# Redesigning a minibinder against endoribonuclease YbeY

The surface this binder covers on endoribonuclease YbeY, from Aphanocapsa feldmannii, spans several strands, short stretches of helix and a long loop, mixing hydrophobic side chains with acidic ones. The binder is a helical protein of 89 residues. All structures and outcomes here are computed, and nothing has been measured.

Target: MELAFCLQVAPTAPLSLPWSEAQLQKLLQLWLRSLQQHLPDARRRRNYAVSLRVVGDADIAALNREWRQRSGATDVLAFAALDDPMPWPAELAREPLDLGDMVISLETAARQARQQGWGLDQEFAWLLAHGLLHLLGWDHPDEEALGEMLSHQQGLLEMAGVVHRDEPGKVWAPEQLPLEQSCPDGHGAS

Starting binder: MRSINKFLFELLFRYGISIRLYYFLKRLLRSISRLSADEVFRLMAQFHRRYGPSRRDWRIFARIVAKYARRYYDRDDVRELRRRLDELA

Each mutant carries substitutions in the binder and is compared with the parent, the best design so far.

## Leucine in place of Ile19

This substitution in helix 2 is predicted to be harmless. Isoleucine touches the target's Phe79 and Asp185, while leucine, equally large and hydrophobic, keeps only Phe79. The parent stays.

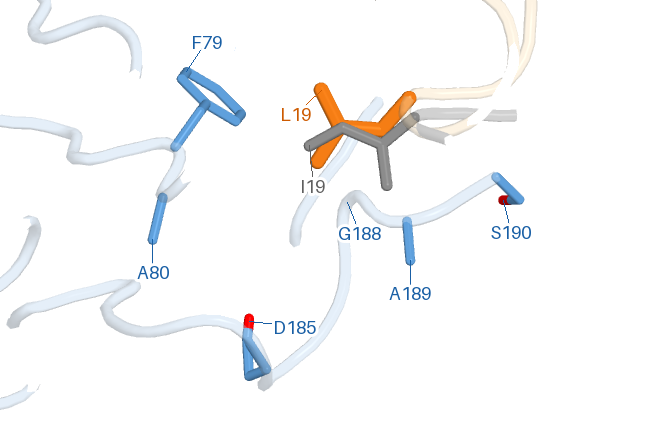
Leucine in place of Ile19 near the target's Phe79 and Asp185, with the old side chain gray, the new one orange and target residues blue. Dashes in these pictures mark polar contacts in a single prediction; the text follows the consensus of the predictions, so the two can differ.

## Phenylalanine in place of Gln46

The mutant scores above the parent and replaces it. From helix 3, glutamine rests against the target's Pro87, and phenylalanine reaches Met86 as well. A flat, nonpolar ring probably suits this greasy stretch of loop better than an amide.

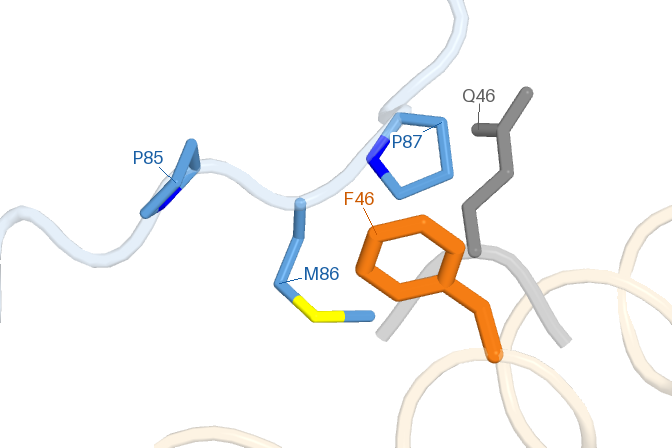
Phenylalanine in place of Gln46 beside the target's Met86 and Pro87.

## Glutamate in place of Lys6, tryptophan in place of Phe9, histidine in place of Tyr51

Together these are predicted to be helpful, and all carry forward. In helix 1, tryptophan keeps phenylalanine's contacts with the target's Arg53 and Leu63 and adds Phe79, Asp101 and Val103. Glutamate lies against the target's Gln8 as lysine did, and histidine preserves helix 3's hydrogen bond to the target's Asp84. The larger ring is a plausible contributor, but its effect is not isolated.

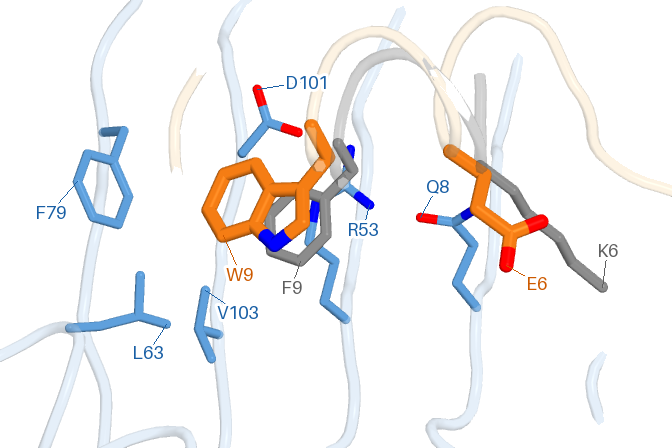
Tryptophan in place of Phe9 and glutamate in place of Lys6, with the target's Gln8, Arg53, Leu63 and Phe79.

## Aspartate in place of Tyr23

This mutant scores below the parent and is dropped. Tyrosine, in helix 2, lies against the target's Ala81, Asp98 and Gly100 and hydrogen-bonds to Asp101 and the Phe79 backbone. Aspartate keeps only Ala81 and brings negative charge near Asp101. Lost packing and repulsion may both contribute.

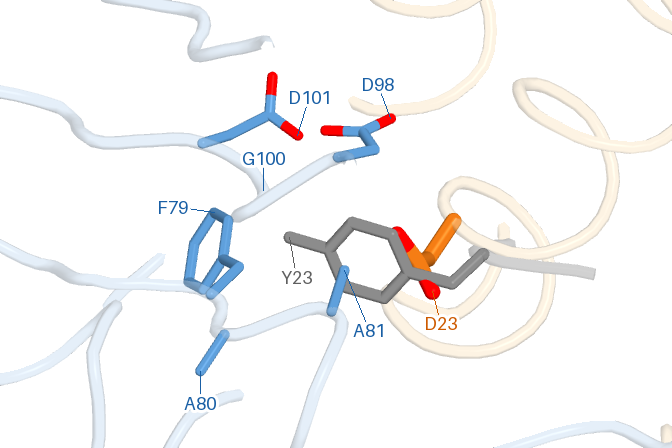
Aspartate in place of Tyr23 near the target's Ala81 and Asp101.

## Phenylalanine in place of Arg27

The substitution is predicted to be very harmful and is discarded. Arginine leans from helix 2 onto the target's Trp88, and phenylalanine touches both Trp88 and Leu92, so the contacts do not explain the fall. A flexible, positive side chain may suit this acidic neighborhood better.

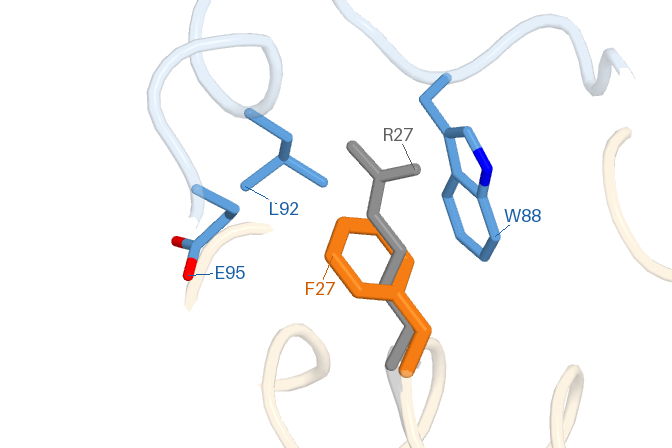
Phenylalanine in place of Arg27 with the target's Trp88, Leu92 and Glu95.

## Tyrosine in place of Trp9, phenylalanine in place of Leu12, threonine in place of Ser31

The mutant scores level with the parent, which stays. Of tryptophan's target contacts, tyrosine retains only Arg53. One helical turn away, phenylalanine keeps the target's Trp67 and picks up Phe79, perhaps compensating. Threonine, in helix 2, touches the target's Glu95 as well as Leu92.

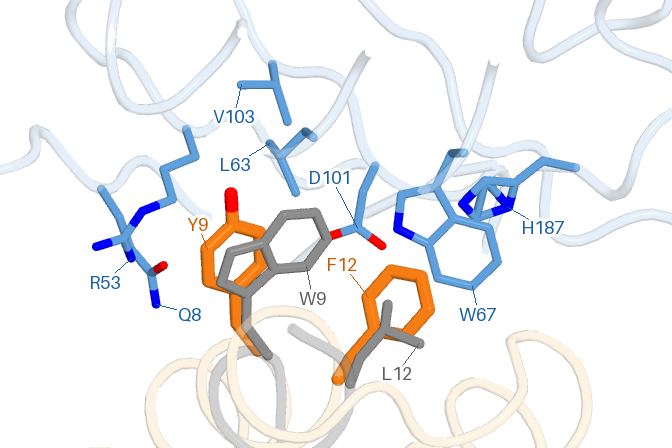
Tyrosine in place of Trp9 and phenylalanine in place of Leu12, near the target's Arg53, Leu63 and Trp67.

## Isoleucine in place of Glu6, tryptophan in place of Arg27, isoleucine in place of Arg34, tyrosine in place of Phe47

This combination scores far below the parent and is rejected. The old side chains touch the target's Gln8, Trp88, Leu92 and Met86, respectively, and Arg34 forms a salt bridge with the target's Glu95. The mutant cannot be placed reliably, so its contacts are unknown. Another aromatic at position 27 is a suspect, though any of these substitutions could contribute.

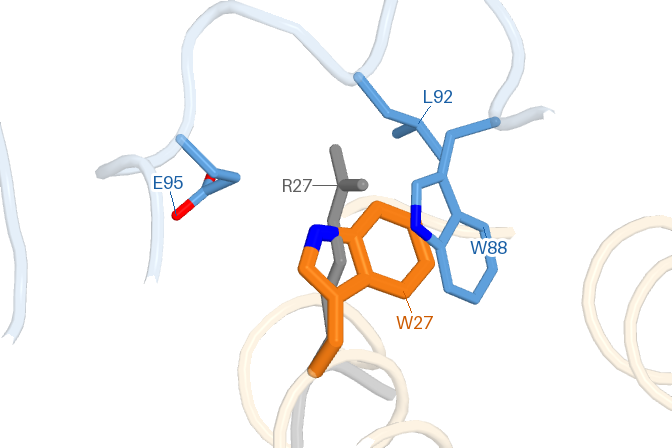
Tryptophan in place of Arg27 with the target's Trp88, Leu92 and Glu95.

## Tryptophan in place of Tyr22

The change is predicted to be harmful, so the parent stands. Tyrosine, in helix 2, hydrogen-bonds to the target's Arg53 and Asp101. Tryptophan finds no lasting partner, and several helix 1 contacts slip. The bulkier ring may fit this polar spot poorly.

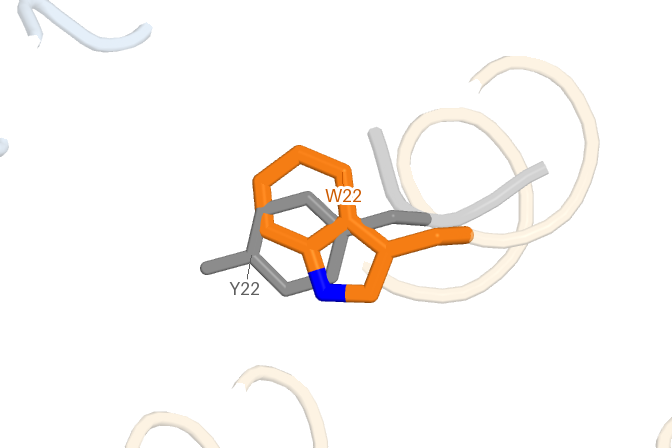
Tryptophan in place of Tyr22, with the old binder overlaid on the new pose and no target residue near enough to draw.

## Tyrosine in place of Trp9, leucine in place of Tyr22, valine in place of Tyr23

The mutant scores below the parent and is set aside. Tyr9 again touches only the target's Arg53, leucine makes no consistent contact, and valine just grazes the target's Phe79 and Asp101. Both old tyrosines' hydrogen bonds disappear. Shrinking these side chains together probably leaves the strands poorly covered.

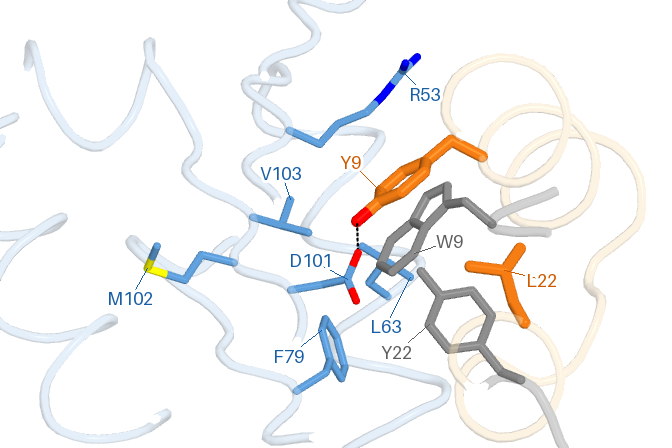
Tyrosine in place of Trp9 and leucine in place of Tyr22, near the target's Arg53, Phe79 and Asp101.

## Phenylalanine in place of Tyr23, arginine in place of Lys26, lysine in place of Arg27, lysine in place of Arg34

These helix 2 substitutions are predicted to be helpful, giving a new parent. Phenylalanine gives up tyrosine's hydrogen bonds but sits against the target's Phe79, Ala80, Ala81 and Gly100, a nonpolar bed for a ring. The other swaps conserve charge and contacts: Arg26 pairs with the target's Asp98 and Asp101, Lys27 rests on its Trp88, and Lys34 pairs with its Glu95. No single substitution can claim the gain.

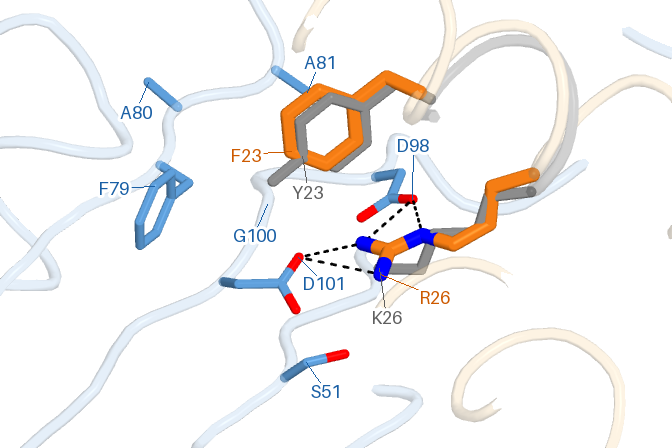
Phenylalanine in place of Tyr23 and arginine in place of Lys26, with the target's Phe79, Ala81, Asp98 and Asp101.

## Alanine in place of Phe13, proline in place of Arg20, alanine in place of Ile64

The set is predicted to be harmless but is not kept. In helix 1, Ala13 loses the target's Ala62 and scarcely reaches Leu63. Proline, in helix 2, forfeits contact with the target's Leu82 and salt bridges to Asp84 and Asp185. Position 64, in helix 4, stays off the interface. The lost contacts appear dispensable, or are offset as the binder's Leu12 and Ile19 gain partners.

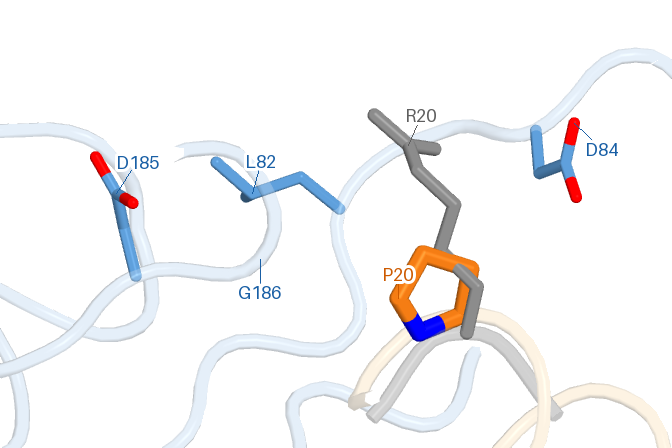
Proline in place of Arg20 near the target's Leu82, Asp84 and Asp185.

## Valine in place of Ile19, phenylalanine in place of Tyr22, glutamate in place of Phe23, lysine in place of Arg26

This mutant scores about even with the parent, which remains. Valine adds the target's Trp67 to Phe79, while Phe22 loses the hydrogen bond to the target's Asp101. Glutamate keeps only the target's Phe79 and sits near the like-charged Asp101. Lysine retains its salt bridge there and trades the target's Asp98 for Ser51. The binder also shifts, which may explain why an acid at position 23 is tolerated here.

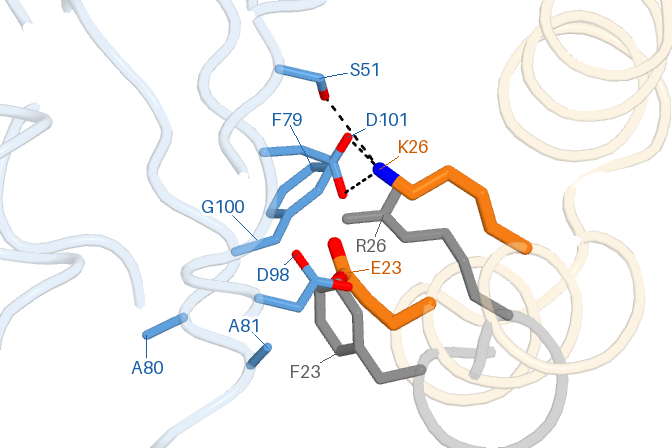
Glutamate in place of Phe23 and lysine in place of Arg26, with the target's Ser51, Phe79 and Asp101.

## Leucine in place of Glu6, aspartate in place of Lys27, lysine in place of Leu28, glutamine in place of Arg50

The group is predicted to be severely harmful and is abandoned. In the parent, Glu6 and Arg50 form salt bridges with the target's Arg53 and Asp84, respectively, while Lys27 and Leu28 press on its Trp88. No dependable pose emerges for the mutant. Disrupting the packing around that tryptophan is one possible cause, and losing the salt bridges is another.

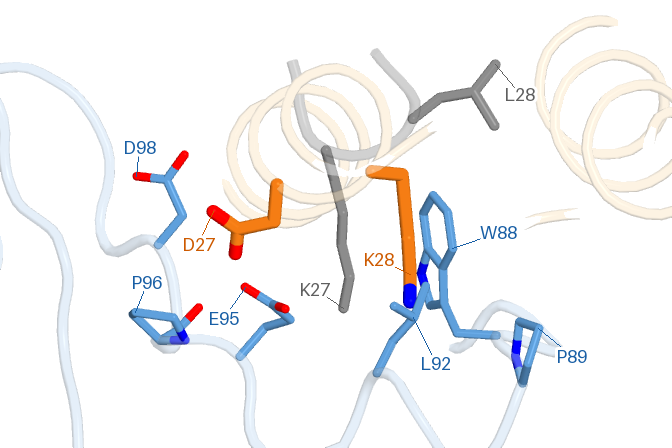
Aspartate in place of Lys27 and lysine in place of Leu28, overlaid on the parent's pose near the target's Trp88 and Glu95.

## Lysine in place of Arg49

Predicted to be harmless, this swap leaves the parent in place. It conserves charge at a helix 3 position where neither side chain holds on to the target.

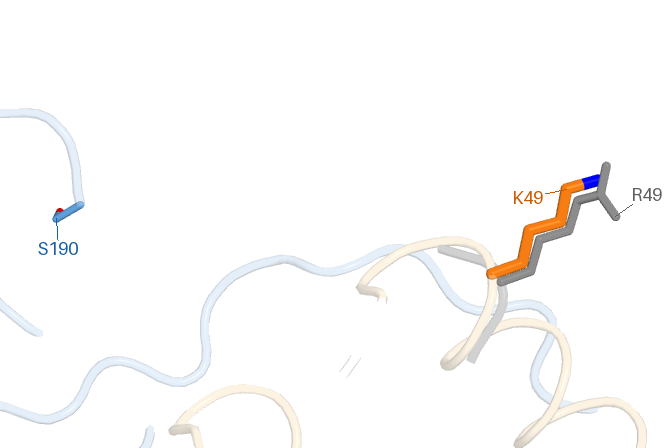
Lysine in place of Arg49 with the target's Ser190.

## Aspartate in place of Met1, leucine in place of Ile19, lysine in place of Arg50

The mutant scores above the parent and succeeds it. Position 1 makes no regular contact either way. Leucine, neutral by itself earlier, touches the target's Phe79 as isoleucine does. Lysine keeps the salt bridge to the target's Asp84 and adds a hydrogen bond to its Pro85 backbone, which may help, though the effects cannot be separated.

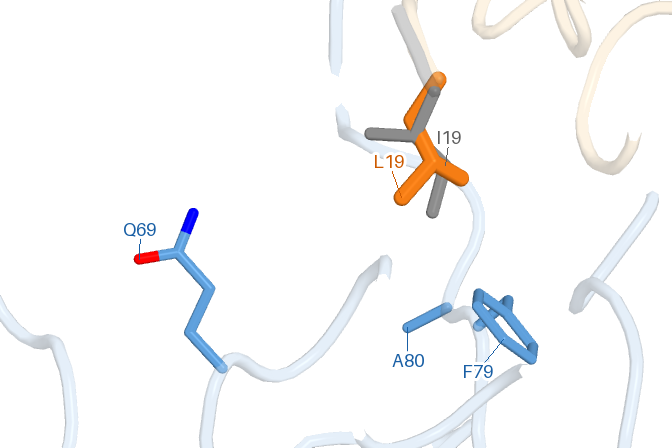
Leucine in place of Ile19 near the target's Gln69, Phe79 and Ala80.

## What this target wants from a binder

That last mutant is the best overall, scoring far above the starting design with a confidently predicted interface.

Final binder: DRSINEFLWELLFRYGISLRLYFFLRKLLRSISKLSADEVFRLMAFFHRKHGPSRRDWRIFARIVAKYARRYYDRDDVRELRRRLDELA

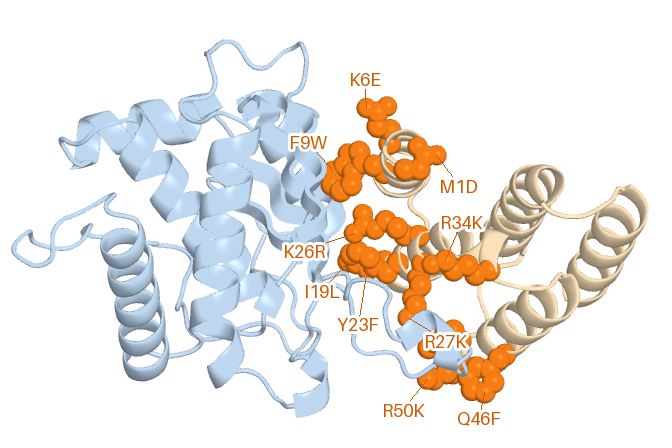
The final complex, with the target pale blue, the binder pale orange and side chains that differ from the start as orange spheres.

The predictions favor aromatic cover over the target's strands: Trp9 across Arg53, Phe79 and Val103, Phe23 along residues 79 to 81, and Tyr22 hydrogen-bonded to Asp101. Along the target's Met86, Pro87 and Trp88, they favor hydrophobic side chains, supplied by the binder's Phe24, Leu28, Leu43, Phe46 and Phe47. Of these, only Phe46 is tested alone.

Positive side chains suit the surrounding acids, with binder positions 26, 34 and 50 meeting the target's Asp98 and Asp101, Glu95, and Asp84, respectively. Position 27 fares best as lysine or arginine against the target's Trp88.

The predictions argue against an aromatic at binder position 27, tryptophan at 22 and aspartate at 23. Aspartate at 27 and lysine at 28 also look risky, though they appear only together and alongside other substitutions.